An arginine stands on one strand of the target, offering a binder both a charged tip to pair with and a long stem to lean against. Around it lie a tyrosine, a leucine, a proline and several polar loop residues. This surface belongs to tRNA (N6-threonylcarbamoyladenosine(37)-N6)-methyltransferase TrmO from Synergistales, and the sequence used here may be one domain of that protein.

Target sequence: MSGLWEISPIGKVLSPIKEPVKPDLFQNVRCSVEIYPEFKEGLLGLEEEKEVLVMFLFHLNIEISPLLVHPRGDISRPLRGVFATCSPTRPNSIGTNRCRLIALRNSYIDLIGLEAIDGTPVIDIKPFSCLDPRYDAEVKDLI

Starting minibinder, 77 residues: GTPEQRRALEEGARDMAARVLDLYLADGETPEQIFRVFDEFARSIADLTGYEFPEDDQEAALRAFARRIHDEVLAER

The predicted pose of the binder on its target:
């Protein structure tokens, strides 16, 4: 397939949660993301942001990736298209979370709310302000 | 809390303290800077285990626990 692309992680998750758990157990859990040395320069200026969107891989997902899923894994619910859900069982296994940015350290980003287990590969980080037009208007008035 | 919850808390906290110390010392952080990070991890671990300290002031008990674990693990270095 001529359309295949290679994606390399930019870092990995350091978390006390080592295995899959219900999503609500992540809501207030503090974790860190290690940023690999070759990408650290890309963090410049991120300390000004309150929230980030973290993109990661559900790297332990070995299931076939169906296009129809039962919401929340509840077989009593009607099937939905996977793209109309946040199911971790999906093509390419990409997860995303809006997280609170607590601190930037030399090689680490401290976060709350990342729904990813320890060792999860991180593939990208974006300031959440890029996605909220109202937030962009407020940021224009800041240094 | 239960002896099983306490054991899970002890093991999880020691594992995290060791990892944070090894990684953050190599990253140029001081032990006290590292303790501030570990203290927050210890809170998360306690929440995950469900352990309740016997003391009335849960926050003070947790901080004392985190300080003890951090100092013990640091001393092993």
């Amino acid at each position: 397939m001529s359309g295949l692309w290679e994606i390399s992680p930019i870092g990995k998750v350091l978390s006390p949660i080592k295995e899959p758990v219900k999503p609500d157990l992540f809501q207030n859990v503090r974790c860190s993301v290690e940023i690999y040395p070759e990408f650290k320069e890309g963090l410049l200026g991120l300390e000004e942001e309150k929230e980030v969107l973290v993109m990661f891989l559900f790297h332990l997902n070995i299931e076939i990736s169906p296009l129809l899923v039962h919401p929340r894994g509840d077989i009593s619910r009607p099937l939905r298209g996977v793209f109309a859900t946040c199911s971790p069982t999906r093509p390419n296994s990409i997860g995303t979370n809006r997280c609170r940015l607590i601190a930037l350290r030399n090689s680490y980003i401290d976060l709350i709310g990342l729904e990813a287990i320890d060792g999860t590969p991180v593939i990208d980080i974006k300031p959440f302000s890029c996605l909220d037009p109202r937030y962009d208007a407020e940021v224009k008035d800041l240094i | 809390g239960t002896p099983e919850q306490r054991r899970a808390l002890e093991e999880g906290a020691r594992d995290m303290a060791a990892r944070v110390l090894d990684l953050y010392l190599a990253d140029g952080e001081t032990p006290e800077q590292i303790f501030r990070v570990f203290d927050e991890f210890a809170r998360s671990i306690a929440d995950l285990t469900g352990y309740e300290f016997p003391e009335d002031d849960q926050e003070a008990a947790l901080r004392a626990f985190a300080r003890r674990i951090h100092d013990e693990v640091l001393a092993e270095r």

The starting binder met the target with two helices. Helix 1 reached from the target's K18 and D118, past L14, to the stretch running from that arginine, R105, to Y108. Helix 2 covered the target's P16 and I17 and the segment from V29 to C31.

All structures and binding outcomes described here were computed predictions, and none was measured. Each variant was built on the best design so far, called the current lead, and compared with it.

## Variant 1: D27Q

The binder's D27, on helix 1, hydrogen-bonded to the target's N106 and S107 and rested against Y108. Replacing it with glutamine was expected to hurt, and the starting design remained the current lead. The variant could not be placed on the target with confidence, so its contacts were unknown. Glutamine is longer than aspartate and uncharged, which may have suited this loop less well.

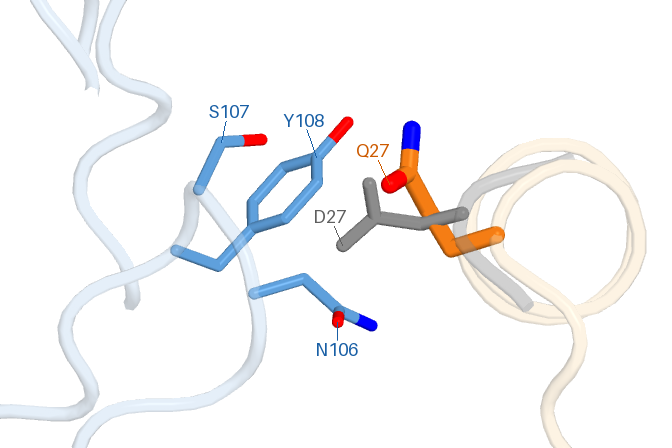
D27Q beside target N106, S107 and Y108, with the old side chain in gray, the new one in orange and target residues in blue. The close-ups each come from a single predicted structure, whose polar contacts are dashed; only those that persist from model to model count as bonds in the text.

## Variant 2: R19N

R19, also on binder helix 1, formed a salt bridge with the target's D118 while sitting near the like charge of K18. With asparagine here, the design was far inferior by the score. No reliable bound arrangement emerged. A short, neutral side chain cannot make the salt bridge, and that pairing probably mattered more than any repulsion from K18.

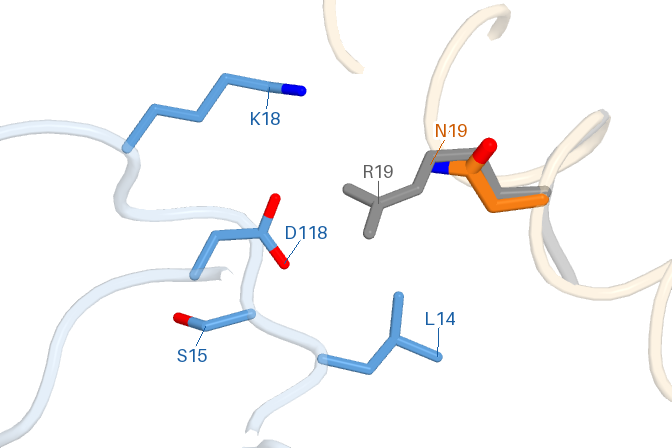
R19N laid onto the earlier design's pose, near target L14, S15, K18 and D118.

## Variant 3: Y24F+E55G

On helix 1, the binder's Y24 lay against target R105 and Y108 and hydrogen-bonded to S32. E55, in a binder loop, had no lasting contact with the target. Together the mutations were expected to help, and this variant became the current lead.

F24 gave up the hydrogen bond, kept R105 and Y108, and added target L14, while G55 made no steady contact. Elsewhere, binder M16 lost its packing with L14, and binder D27 its packing with target S107. A wholly nonpolar ring may have fitted better beside the leucine, though this variant alone could not separate the two mutations.

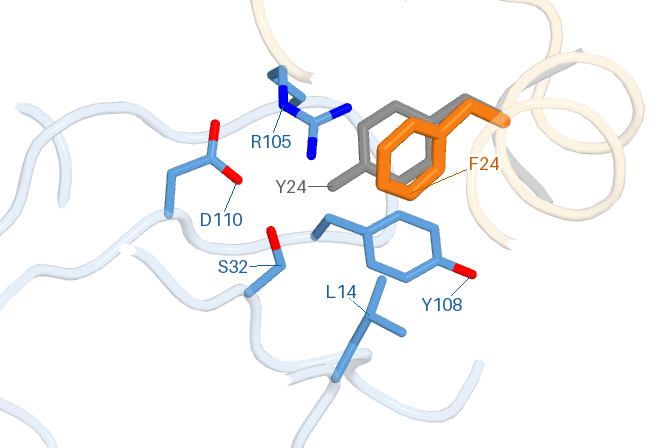
Y24F among target L14, S32, R105, Y108 and D110.

## Variant 4: D47L

D47 sat on binder helix 2 without consistently touching the target. Leucine in its place was superior by the score and was carried forward. The new side chain settled against target N28, probably extending the interface at its edge. Leucine also favors a helix more than aspartate does, which may have contributed.

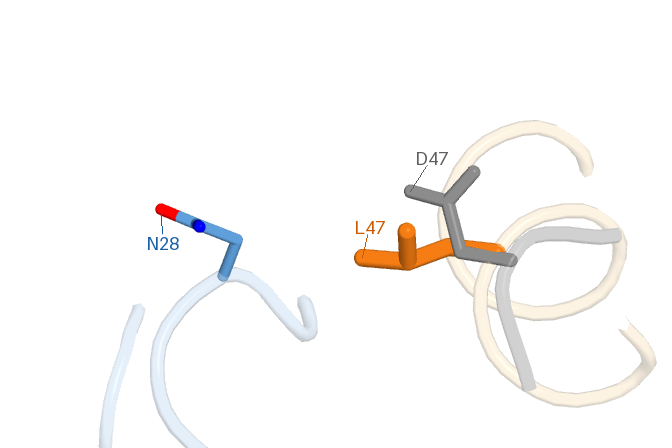
D47L next to target N28.

## Variant 5: D27A

In the current lead, binder D27 still made hydrogen bonds to target N106 and S107, including one to the S107 backbone. Trimming it to alanine was expected to hurt badly. The prediction gave no trustworthy placement of the binder. A methyl group cannot accept hydrogen bonds, so the mutation likely removed an anchor on this target loop.

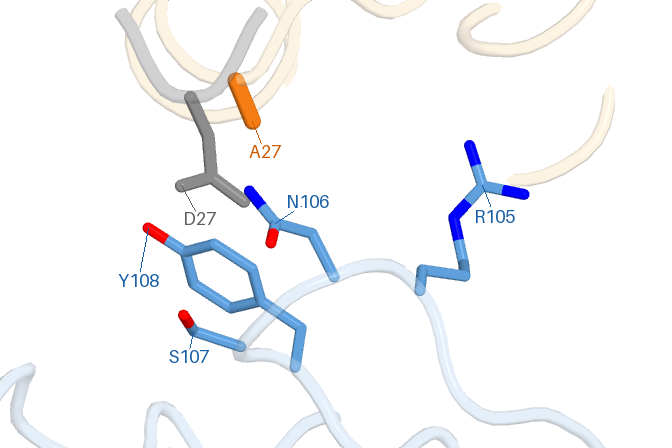
D27A with target R105, N106, S107 and Y108.

## Variant 6: D15E+D39V

The binder's D15, on helix 1, formed a salt bridge with target K18, whereas D39 on helix 2 had no regular partner on the target. The score rated the double mutant superior, making it the current lead.

E15 kept the salt bridge, and V39 made no steady contact. Binder D27 regained its packing with target S107, and binder F41 lost a contact with target R30. The longer glutamate may have reached the lysine more comfortably, but neither mutation was tested alone and the contacts did not clearly explain the gain.

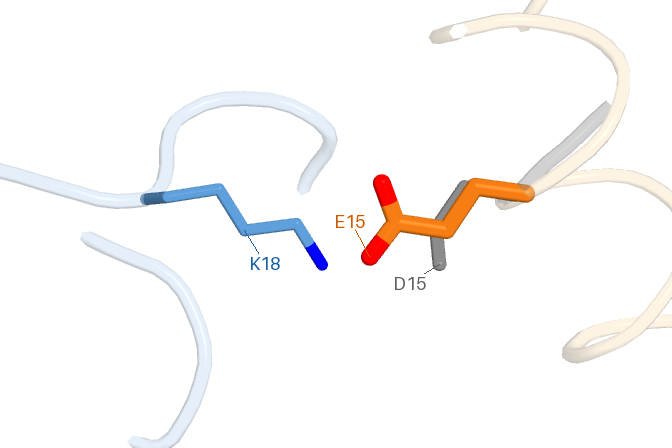
D15E alongside target K18.

## Variant 7: F24Y

Binder F24 nestled among target L14, R105 and Y108, and this mutation restored its original hydroxyl. The result was far inferior by the score. Y24 kept all three neighbors and added hydrogen bonds to target S32 and R105, so the contacts alone would have suggested a gain. Perhaps those bonds did not repay the cost of taking the hydroxyl out of water. This single change also pointed to Y24F as the useful part of variant 3.

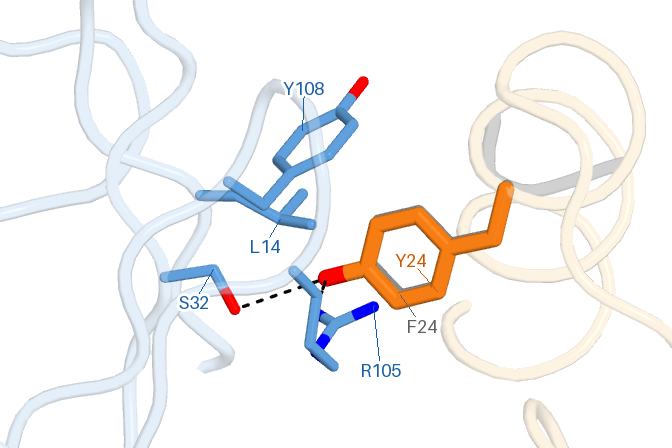
F24Y surrounded by target L14, S32, R105 and Y108.

## Variant 8: S44N+L48Y

On binder helix 2, S44 touched target V29 and hydrogen-bonded to the R30 backbone, while L48 lay among target P16, I17, L25 and V29. Enlarging both was expected to hurt a great deal.

The binder adopted a different pose. Its N44 hydrogen-bonded to the backbone of target D24, L25 and Q27 and leaned on L25, while its Y48 met target K22. One or both larger side chains probably did not fit the original arrangement.

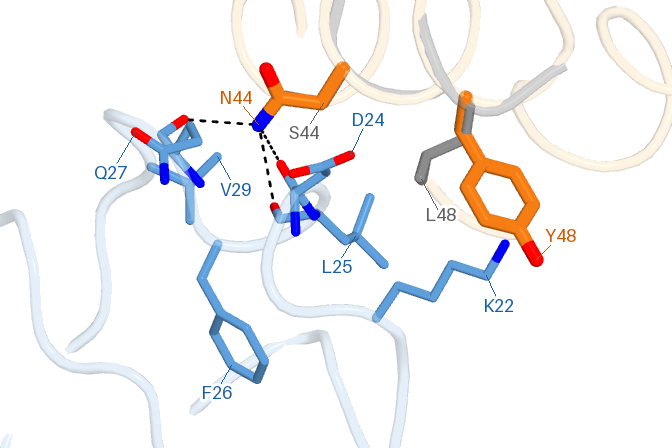
S44N+L48Y, with the old binder laid onto the new pose, near target K22, D24, L25, F26, Q27 and V29.

## Variant 9: V20Q+R36E

V20 on binder helix 1 only grazed target L14, and R36 on helix 2 had no persistent contact. Changing both made little difference to the score, so the current lead stayed. Neither new residue held on to the target, although binder M16 and F41 picked up target L14 and R30, respectively. Both mutated positions seemed peripheral to binding.

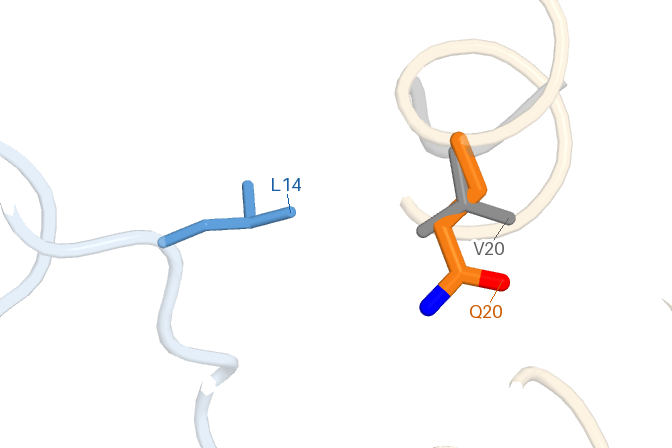
V20Q near target L14.

## Variant 10: P31L+V37T

Both positions lay on binder helix 2, where P31 had no stable target contact and V37 leaned on target R105. The pair was expected neither to help nor to hurt, and was not kept. L31 found no partner, and T37 only brushed R105. Weakening the contact at position 37 apparently cost little, unless the other mutation offset it.

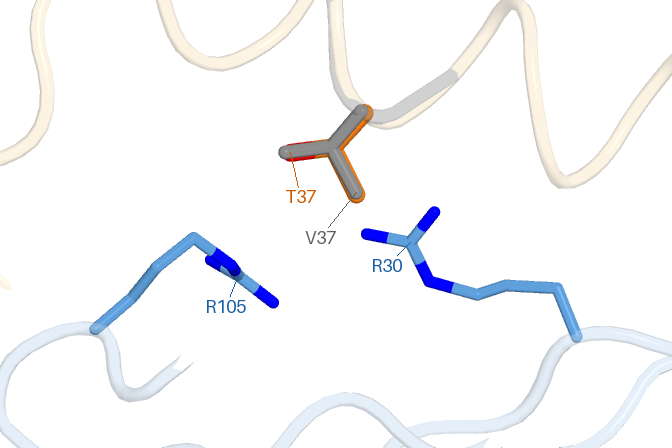
V37T with target R30 and R105.

## Variant 11: G1S

G1, at the binder's amino terminus, did not steadily engage the target. Serine left the design about level with the current lead by the score, and was not carried forward. It made no lasting contact either, as might be expected at a remote chain end. Binder F41 gained a contact with target R30, to no evident benefit.

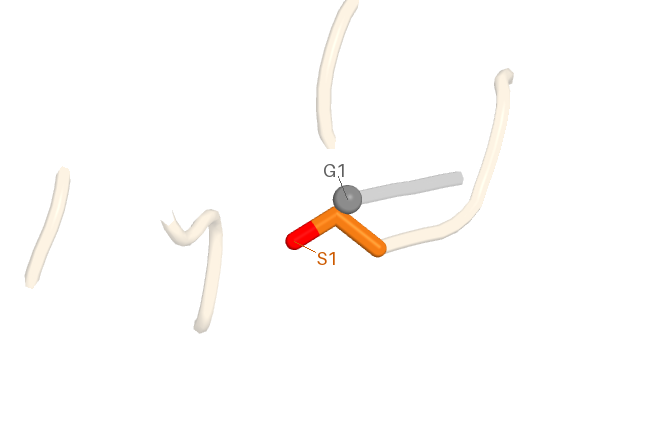
G1S, with no target residue close enough to be drawn.

## Variant 12: D27N+E40D

Binder D27 held the target's N106 and S107 through hydrogen bonds, and E40 on helix 2 lay along target R30. Asparagine and aspartate at these positions made the design far inferior by the score.

N27 hydrogen-bonded to target N106 and the R105 backbone and still touched Y108, but the bonds to S107 were gone. D40 stayed against R30 and gained a salt bridge with it. Given the other substitutions at position 27, losing that carboxylate was the likelier cause, though E40D could not be excluded.

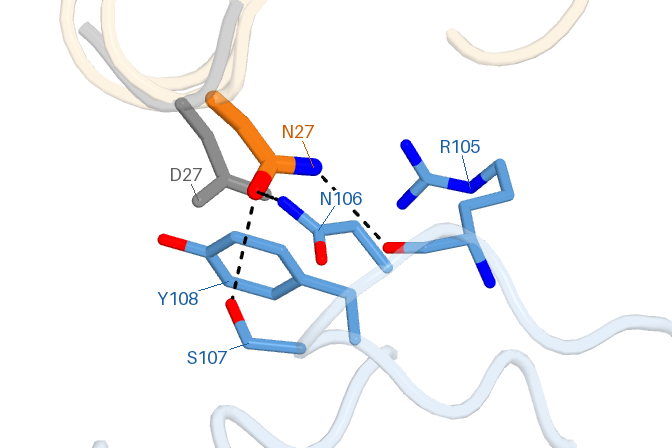
D27N beside target R105, N106, S107 and Y108.

## Variant 13: L23P

Within helix 1, the binder's L23 made a nonpolar contact with target L14. Proline here was expected to hurt. P23 no longer reached L14 and only skimmed target Y108. Besides removing the leucine contact, proline may have distorted the helix, since it lacks the backbone hydrogen needed for helical hydrogen bonding.

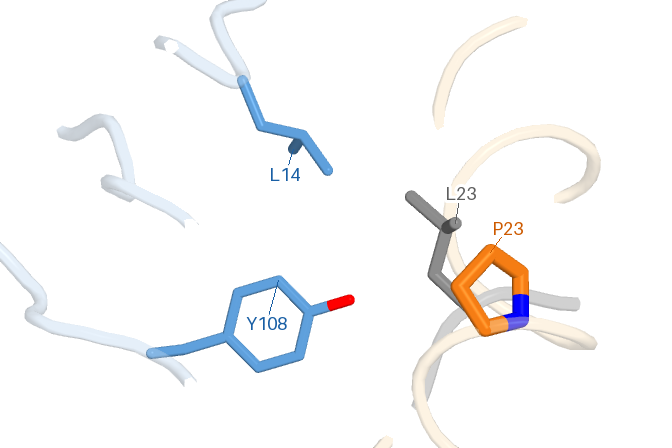
L23P near target L14 and Y108.

## Variant 14: F24A+F41Y

Two binder rings shared target L14, with F24 also touching R105 and Y108, and F41, on helix 2, also touching P16 and C31. By the score, mutating both gave a far inferior design.

A24 retained only a faint contact with R105, and binder L23 shifted from L14 to Y108. Y41 kept its neighbors and added hydrogen bonds to target S32 and the L14 backbone. The space vacated at position 24 was a plausible cause, but burying a hydroxyl at position 41 may also have carried a cost.

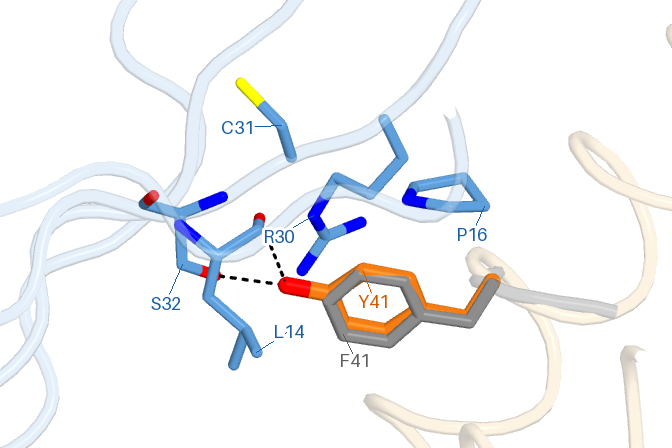
F41Y among target L14, P16, R30, C31 and S32.

## Variant 15: F41M+I45W

Binder F41 covered target L14, P16 and C31, and I45, one turn along helix 2, also rested on P16. This pair of mutations was expected to hurt severely. M41 kept L14 and C31 but lost P16, which W45 still touched. Further along the helix, binder L47 lost target N28 and binder L48 lost P16. The bulky tryptophan may have propped the helix away, or methionine may have filled the ring's place poorly.

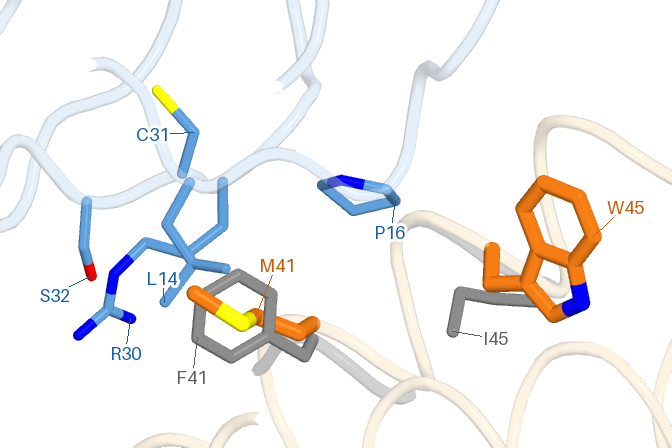
F41M+I45W with target L14, P16, R30, C31 and S32.

## Variant 16: F24Y+V39I

Tyrosine again replaced binder F24, the neighbor of target L14, R105 and Y108, while isoleucine replaced V39, which had no steady contact from helix 2. The score placed this variant far below the current lead. Y24 kept the packing and again hydrogen-bonded to target S32 and R105, and I39 stayed unengaged. Since F24Y had done similar damage alone, the hydroxyl was the probable cause.

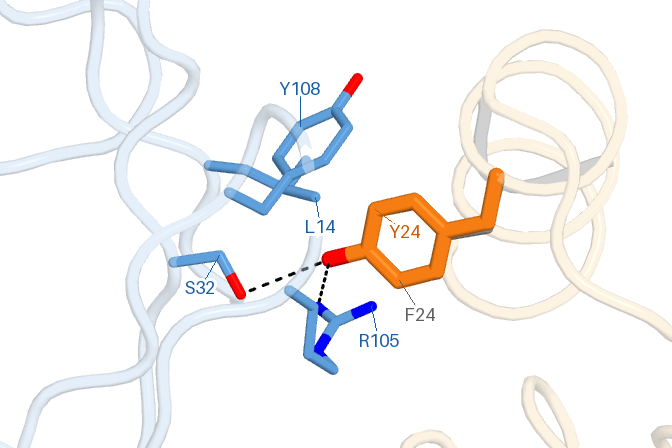
F24Y beside target L14, S32, R105 and Y108.

## Variant 17: F24R+L47D

These mutations put charges in place of binder F24, which lay against target L14, R105 and Y108, and binder L47, which touched target N28. The combination was expected to hurt.

R24 kept Y108, hydrogen-bonded to target S32 and formed a salt bridge with target D110, but lost L14 and R105. D47 let go of N28. Among other shifts, target R30 paired with binder E40 but also came near the like charge of binder R43. The new polar contacts apparently did not make up for the lost packing, and undoing the helpful D47L probably accounted for some of the decline.

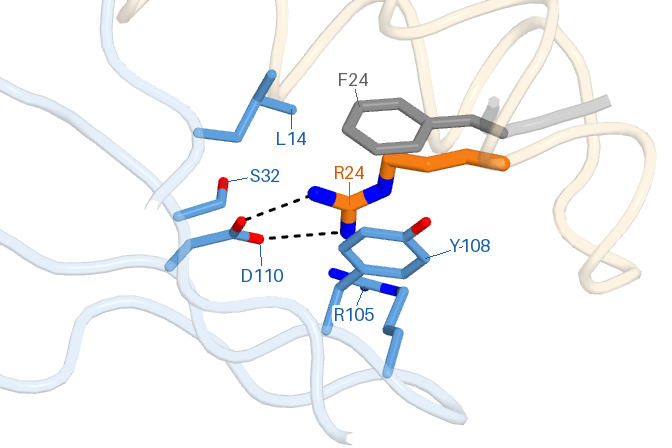
F24R among target L14, S32, R105, Y108 and D110.

## Variant 18: L23N+E29D

Binder L23 rested on target L14, and E29, in the loop after helix 1, formed a salt bridge with target R105. The variant was inferior by the score. D29 preserved the salt bridge, but N23 made only glancing contact with target L14 and Y108. Binder F41 also lost L14, although R19 moved against it, and binder L47 lost target N28. As with proline, poorer nonpolar cover of L14 was a likely reason, though the shorter acid may have contributed.

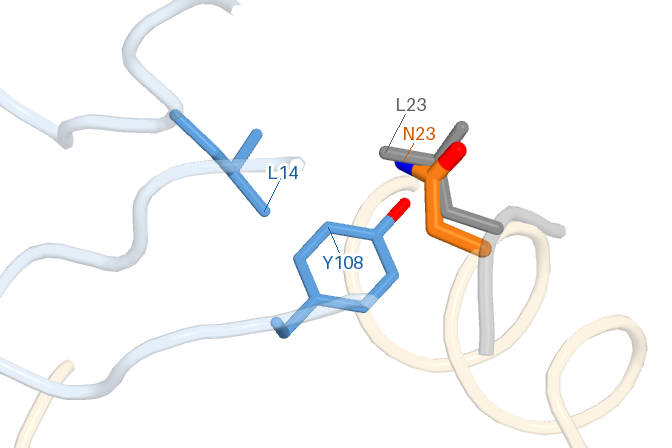
L23N next to target L14 and Y108.

## The final design and what the target wants

The best design was variant 6, carrying D15E+Y24F+D39V+D47L+E55G relative to the start. It was far superior to the starting design by the score, and its interface was predicted with confidence.

Final sequence: GTPEQRRALEEGAREMAARVLDLFLADGETPEQIFRVFVEFARSIALLTGYEFPGDDQEAALRAFARRIHDEVLAER

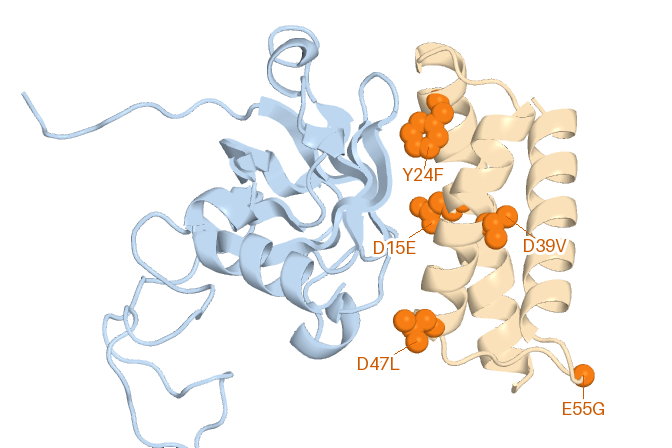
The whole final complex, with the target in pale blue, the binder in pale orange and the side chains that differ from the start as orange spheres.

The predictions favored a nonpolar center. On helix 1, that meant leucine at binder position 23 against target L14, and phenylalanine at 24 against L14, R105 and Y108. On helix 2, binder F41, I45 and L48 surrounded target P16, with a small serine at 44 bonding to the target's R30 backbone, although these four were changed only in pairs. Leucine at binder position 47 extended the interface to target N28, and was the one mutation expected to help when made alone.

Around that center, the predictions favored aspartate at binder position 27 for the target's N106 and S107, and arginine at 19 for target D118. Acids at binder positions 15 and 29 paired with target K18 and R105, though neither charge was ever removed. Binder positions 1, 20, 31, 36 and 37 seemed tolerant of the changes tried.

The predictions disfavored replacing binder D27 or R19, adding a hydroxyl at 24 and placing proline at 23. Paired mutations also argued against a small or charged residue at 24, a polar one at 23, and extra bulk at 44, 45 or 48. On this surface, added hydrogen bonds repeatedly failed to improve on well-fitted nonpolar side chains in predicted binding.